# Nanobody replacements against a Liberibacter nuclease family protein

The target was a PD-(D/E)XK nuclease family protein from Liberibacter.

Target sequence, possibly a single domain: MFYKKHILVSGRIDQISISQKNIFIFEYKTHHHVPEEIECIPSSHIAQLSIYEKILKDSYPDKSLTCLLIYVSQPKIFIIPQDKLNKAFAEIETTIS

Starting nanobody, numbered sequentially along the chain: QVQLQESGGGLVQAGGSLRLSCAASGRTDDIHPMGWFRQAPGKEREFVATIAWIGGSTYYTDSVKGRFTISRDNAKNTVYLQMNSLKPDDTAVYYCAAIDLYMYGNYVYKADFYWGQGTQVTVSS

Predicted complex (target, then binder):
Amino acid sequence: MFYKKHILVSGRIDQISISQKNIFIFEYKTHHHVPEEIECIPSSHIAQLSIYEKILKDSYPDKSLTCLLIYVSQPKIFIIPQDKLNKAFAEIETTIS
Amino acid sequence: QVQLQESGGGLVQAGGSLRLSCAASGRTDDIHPMGWFRQAPGKEREFVATIAWIGGSTYYTDSVKGRFTISRDNAKNTVYLQMNSLKPDDTAVYYCAAIDLYMYGNYVYKADFYWGQGTQVTVSS
Repeated sequence: MFYKKHILVSGRIDQISISQKNIFIFEYKTHHHVPEEIECIPSSHIAQLSIYEKILKDSYPDKSLTCLLIYVSQPKIFIIPQDKLNKAFAEIETTIS
Repeated sequence: QVQLQESGGGLVQAGGSLRLSCAASGRTDDIHPMGWFRQAPGKEREFVATIAWIGGSTYYTDSVKGRFTISRDNAKNTVYLQMNSLKPDDTAVYYCAAIDLYMYGNYVYKADFYWGQGTQVTVSS
């Protein structure tokens, strides 16, 4: 594992699905306000997924990763774009450096 | 569209067991994580359990761990919820749910959430 900081990798993935070509990460949010648009998603929710995506991408560089954020009360599903994941991860790196 | 048909609900004494089934039909060529939610009267719908279609990973809400087991039969496109050691607090309408993924190649461009009609589980004291 290329990460040495247990705090960053101590999170638990709610559900993961792995096939030959794909990894899907499903994160379920209960008891949260459901965002109207992807821009309204709390930054902490995207940050959590960015960590999971980075770890899995490094472990499985040949697989495509998709991160889905599911707010169960409506319900509403968001597919988190790669640029938002990259930005969120970069912000985490600058905070802990 | 994915269609979901639940069965197996009913009335059971506390401490008893029930097994719920959810058969998926229609559009079955994409990856479909499936799961169970429940809604007790006057409460918000809550997540119970989910199972990945590929790889079989499972996830449970804390209140059912050790008592409920989610499983699947890929040949039948059916997901099961085995509920043991039932408590009156488990009384609810149980909904089967699935996520349908729409892809171009390896790119997911859309994901839809689908619900079954619900099946009533009543646990008497």

All structures and outcomes were computed, with each effect inferred by comparing predicted interfaces rather than measured.

## T50Q + L101T

Combining T50Q in CDR2 with L101T in CDR3 caused a large predicted loss against the starting design. Glutamine kept threonine's hydrogen bond to target Y28 but not the one to target Q15. The smaller, polar T101 only grazed target F24, where leucine had rested, and binder N106 left target S64. Either replacement could have been responsible.

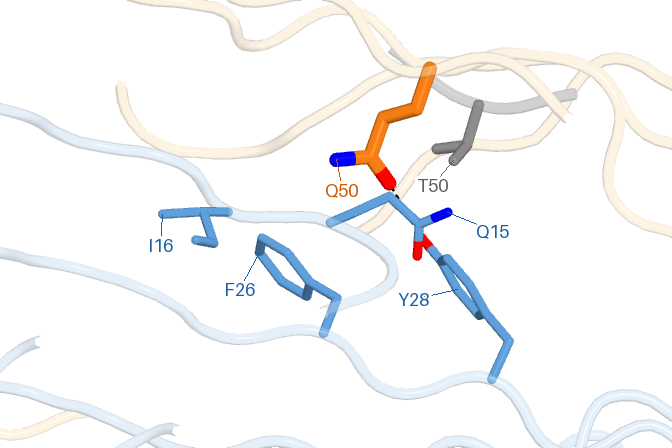
T50Q near target Q15, I16, F26 and Y28, with the old side chain gray, the new one orange and target residues blue. Only one of the repeated predictions is pictured each time, with dashes for its possible hydrogen bonds; the text goes by what most predictions agree on, which may be fewer bonds.

## Y59F + L101V

The mutant carrying Y59F in CDR2 and L101V scored level with the starting design and was not adopted. Phenylalanine retained the contact with target D14 and also reached target Y28, while valine stayed against target F24. Both replacements preserved a nonpolar surface, which may explain why they were tolerated.

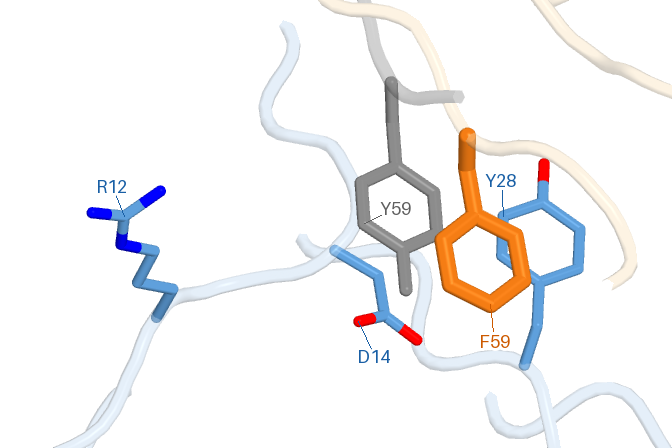
Y59F near target R12, D14 and Y28.

## T50Y + I51Q

Predicted binding was weaker with T50Y + I51Q in CDR2. Tyrosine lay against target Y28 but lacked threonine's hydrogen bonds to that residue and target Q15, whereas position 51 remained marginal to the interface. The nanobody shifted, drawing its W53 onto target Q15 and S17 and its P33 away from target F26. The ring may have been too bulky for position 50, although its effect was not isolated.

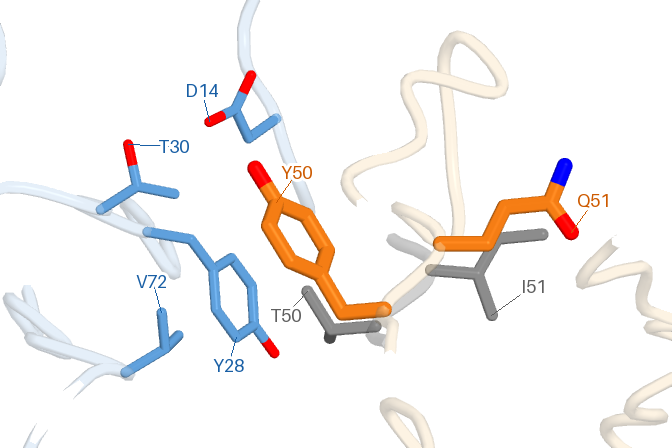
T50Y + I51Q near target D14, Y28, T30 and V72, with the old binder laid onto the new pose.

## I99Y

I99Y, in CDR3, scored below the starting design. Isoleucine had bridged target F26, I70 and I77. Tyrosine added a hydrogen bond to target Y28 but gave up I77, suggesting that an aliphatic side chain fitted this hydrophobic patch better than a long ring with a polar tip.

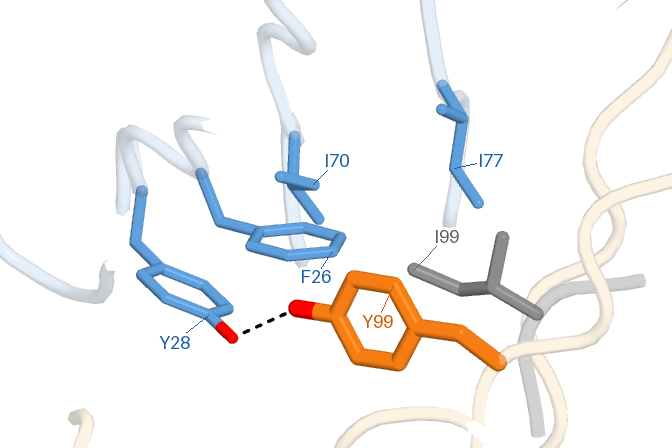
I99Y near target F26, Y28, I70 and I77.

## A111K

A predicted loss followed A111K in CDR3. Lysine kept alanine's contacts with target I77 and I79 and extended to target F78, but binder V108 lost touch with target T66. A long, charged side chain was probably a poor match for these nonpolar residues.

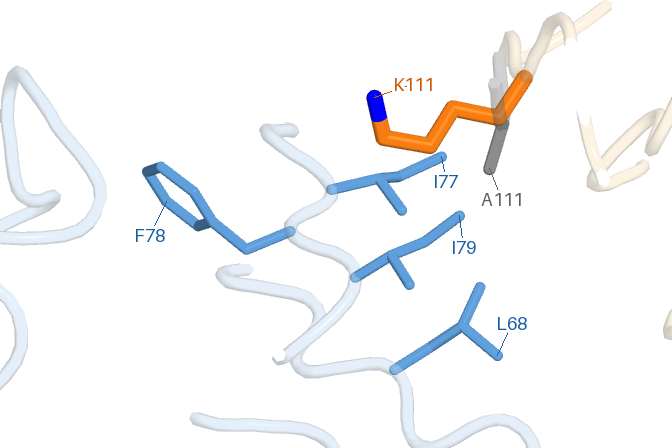
A111K near target L68, I77, F78 and I79.

## A52Q + M103S

With A52Q in CDR2 and M103S in CDR3, predicted binding was again weaker than at the start. Alanine had simply rested against target Q15; glutamine hydrogen-bonded to it and reached target F26. Serine, however, abandoned methionine's contact with target F24. Exposure of that ring or crowding at position 52 could have outweighed the new bond.

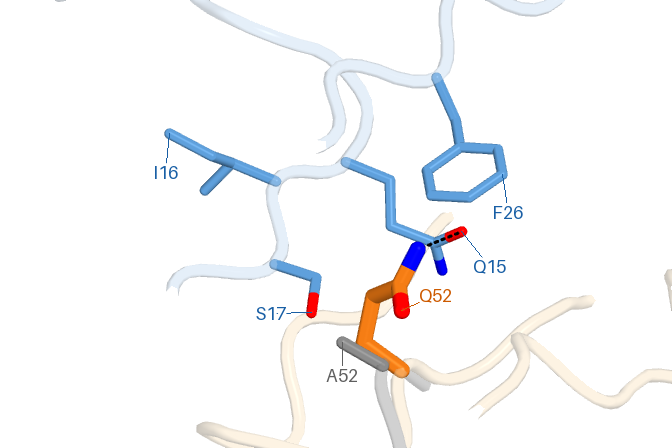
A52Q near target Q15, I16, S17 and F26.

## M103F

On its own, M103F scored below the starting design. Phenylalanine met target F24 as methionine had, but binder N106 lost both its hydrogen bond and its packing with target S64. The rigid ring may have altered how the neighbouring part of CDR3 settled.

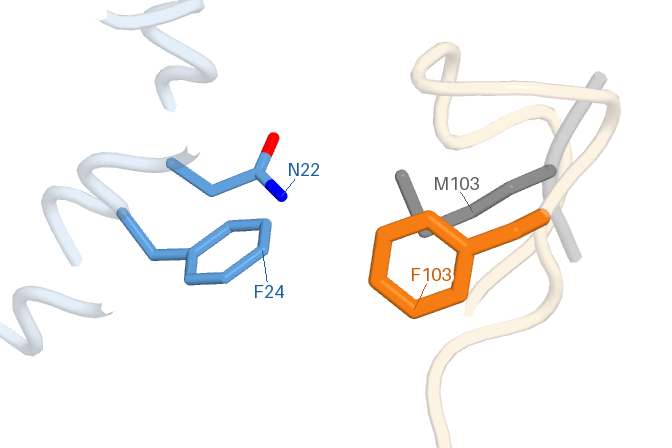
M103F near target N22 and F24.

## V108I

The conservative CDR3 replacement V108I produced a predicted loss. Isoleucine touched target F24, T66 and I79 just as valine had, so the contacts did not explain the result. The starting design remained the best design so far.

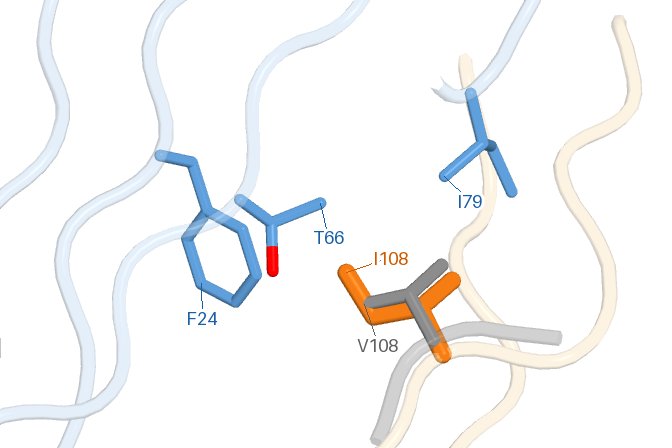
V108I near target F24, T66 and I79.

## D100L + Y104E

D100L + Y104E, both in CDR3, gave a predicted gain, and this mutant became the best design so far. Neither position engaged the target consistently, before or after. Elsewhere, binder H32 came against target F24 and binder Y59 against target T30. An indirect effect on loop shape was plausible, but neither replacement could be credited individually.

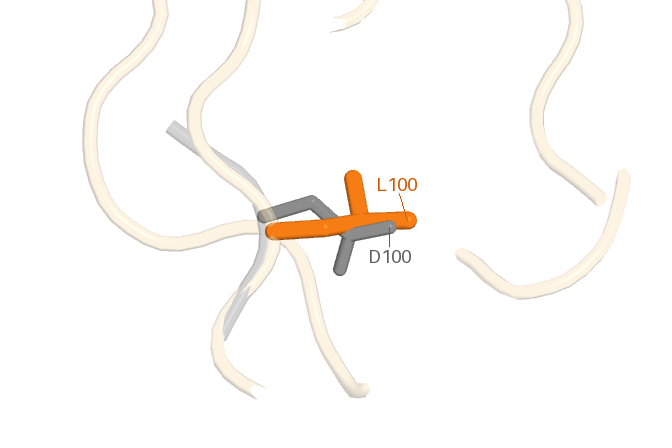
D100L, with no target residue close enough to be drawn.

## H32Q

Adding H32Q in CDR1 left predicted binding essentially unchanged, and it was not retained. Histidine had lain against target F24 and F26, whereas glutamine hydrogen-bonded to target S17. Binder V108 also gained contact with target I79, while binder Y59 left target T30. These exchanges appeared to balance.

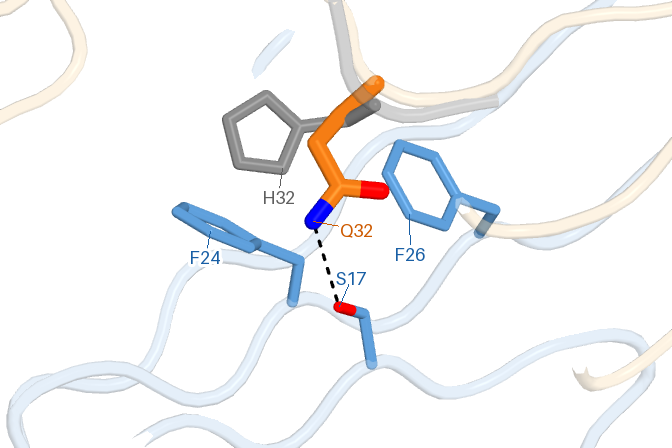
H32Q near target S17, F24 and F26.

## Y59H + Y109V

The pairing of Y59H with Y109V in CDR3 scored far below the best design so far. Histidine formed a hydrogen bond to target D14 but surrendered tyrosine's contacts with target Y28 and T30, and binder T50 lost its bond to Y28. Valine at 109 lacked even tyrosine's glancing contact with target I79. Since phenylalanine had been tolerated at 59, the larger, less polar ring may have mattered, though Y109V could also have contributed.

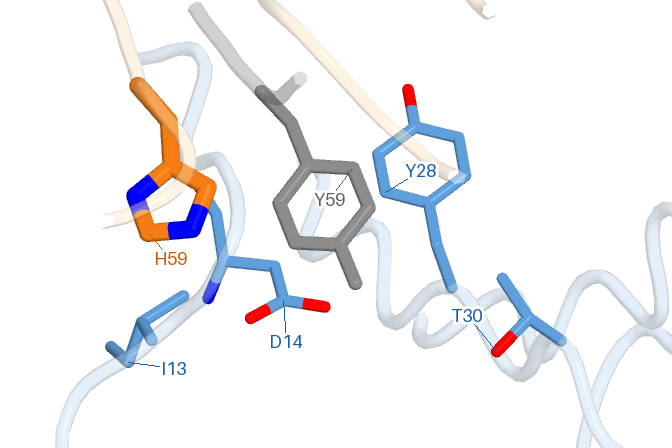
Y59H near target I13, D14, Y28 and T30.

## D29S + P33I

Predicted binding was stronger with D29S + P33I in CDR1, and both were carried forward. Position 29 stayed clear of the target, and isoleucine met target Q15 and F26 as proline had. The new contacts arose elsewhere: binder F47 with target Y28, L101 with target F26, and F37 with target V72 in place of P75. Removing proline's backbone constraint may have eased the fit, but the two replacements were not separated.

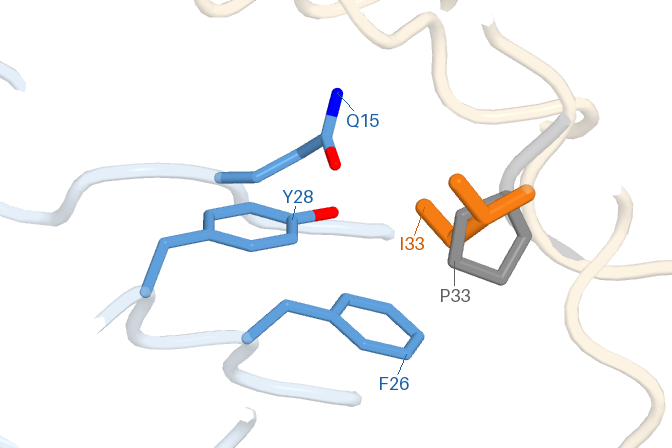
P33I near target Q15, F26 and Y28.

## A52I + F113L

A large predicted loss resulted from A52I together with F113L in CDR3. Leucine preserved phenylalanine's contacts with target P75 and I77. Isoleucine at 52 reached beyond target Q15 to S17, while the backbone hydrogen bonds from binder T50 to target Q15 and binder I54 to target S17 disappeared. The branched side chain may have pushed CDR2 away from this target strand.

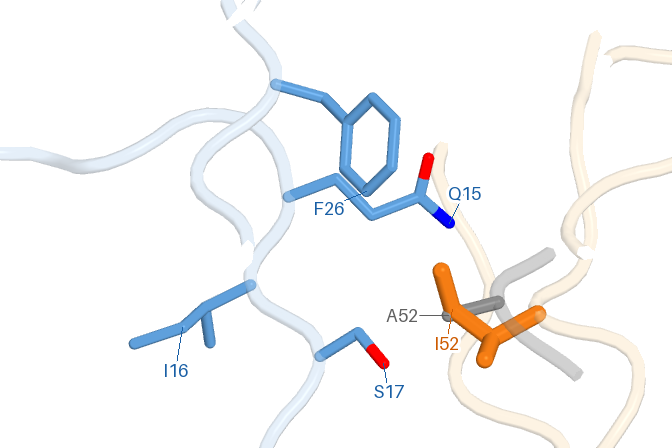
A52I near target Q15, I16, S17 and F26.

## M103F + V108P

M103F + V108P scored about the same as the best design so far and was set aside. Phenylalanine stayed against target F24, while proline kept valine's contacts with target T66 and I79 but not F24. Binder N106 again lost its hydrogen bond to target S64. Either proline or the replacements adopted in the meantime may have offset the earlier predicted cost of M103F.

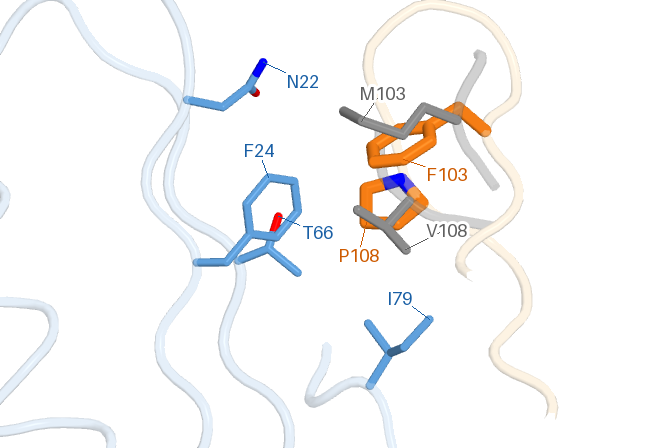
V108P + M103F near target N22, F24, T66 and I79.

## F113L

Without A52I, F113L yielded a predicted gain and was retained. Leucine held target P75 but released I77; binder F37 moved from target V72 to P75, and binder S57 settled against target Q15. The smaller side chain may have let the nanobody seat more comfortably. This result implicated A52I, alone or in combination, in the earlier large loss.

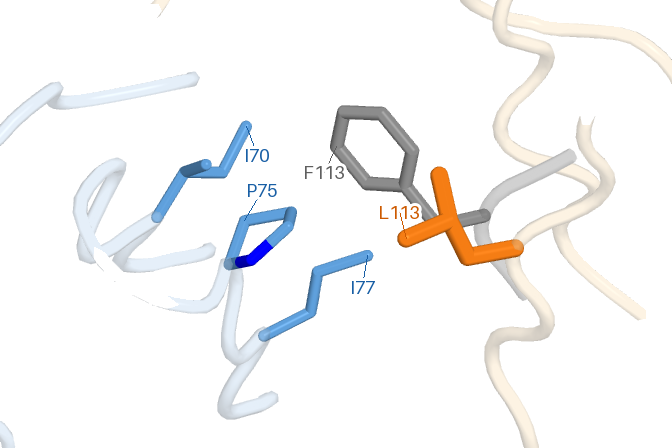
F113L near target I70, P75 and I77.

## I33V + V108Y

No clear change in predicted binding accompanied I33V + V108Y, and neither was kept. Valine at 33 maintained isoleucine's contact with target F26, but tyrosine at 108 touched only target F24, giving up T66 and I79. Binder L101, M103 and N106 also lost contacts, perhaps offset by binder A111 and L113 meeting target I77.

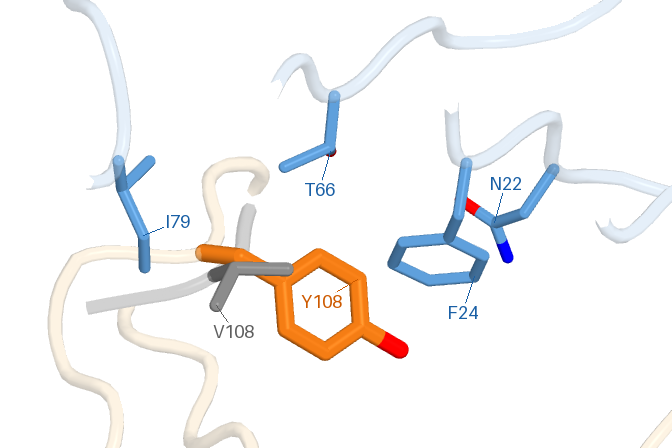
V108Y near target N22, F24, T66 and I79.

## The resulting design

The best design overall carried D29S + P33I + D100L + Y104E + F113L. It scored far above the starting design, and its interface was predicted with confidence.

Final nanobody: QVQLQESGGGLVQAGGSLRLSCAASGRTSDIHIMGWFRQAPGKEREFVATIAWIGGSTYYTDSVKGRFTISRDNAKNTVYLQMNSLKPDDTAVYYCAAILLYMEGNYVYKADLYWGQGTQVTVSS

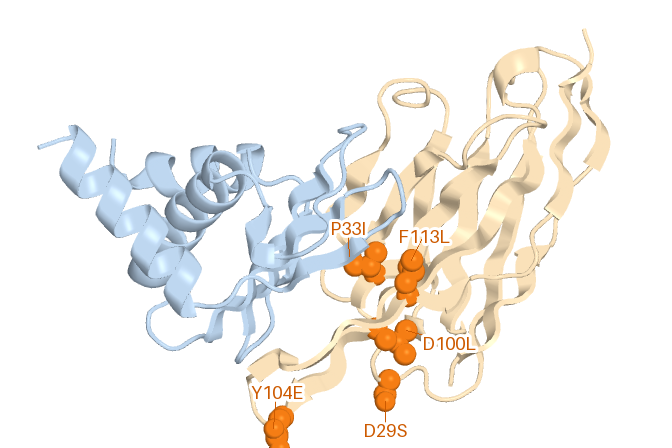
The final complex, with the target pale blue, the binder pale orange and side chains that differ from the start as orange spheres.

## What the predictions favored

Along the target strand from Q15 to S17, the predictions favored a close-fitting CDR2, with backbone hydrogen bonds from binder T50, I54 and S57. Threonine at 50 also bonded to target Q15 and Y28, and alanine at 52 appeared to leave the necessary room. Every mutant that enlarged either position scored lower, although each carried a second replacement. Binder position 59 accommodated tyrosine or phenylalanine beside target D14 and Y28.

The target's hydrophobic face favored mostly aliphatic partners. Binder I33, L101, M103 and V108 covered target F24 and F26, while I99 and A111 met target I77 and I79. At target P75, leucine at binder position 113 was preferred to phenylalanine, alongside framework F37 and W115. Position 108 followed no simple size rule, since isoleucine scored lower while proline and tyrosine were tolerated in paired replacements.

The predictions argued against tyrosine at binder position 99, lysine at 111 and, less certainly, small polar residues at 101 or 103. A new side-chain hydrogen bond did not ensure a predicted gain. They favored preserving the strand contacts and nonpolar packing, while exploring loop positions such as 29, 100 and 104 that lay outside the direct interface.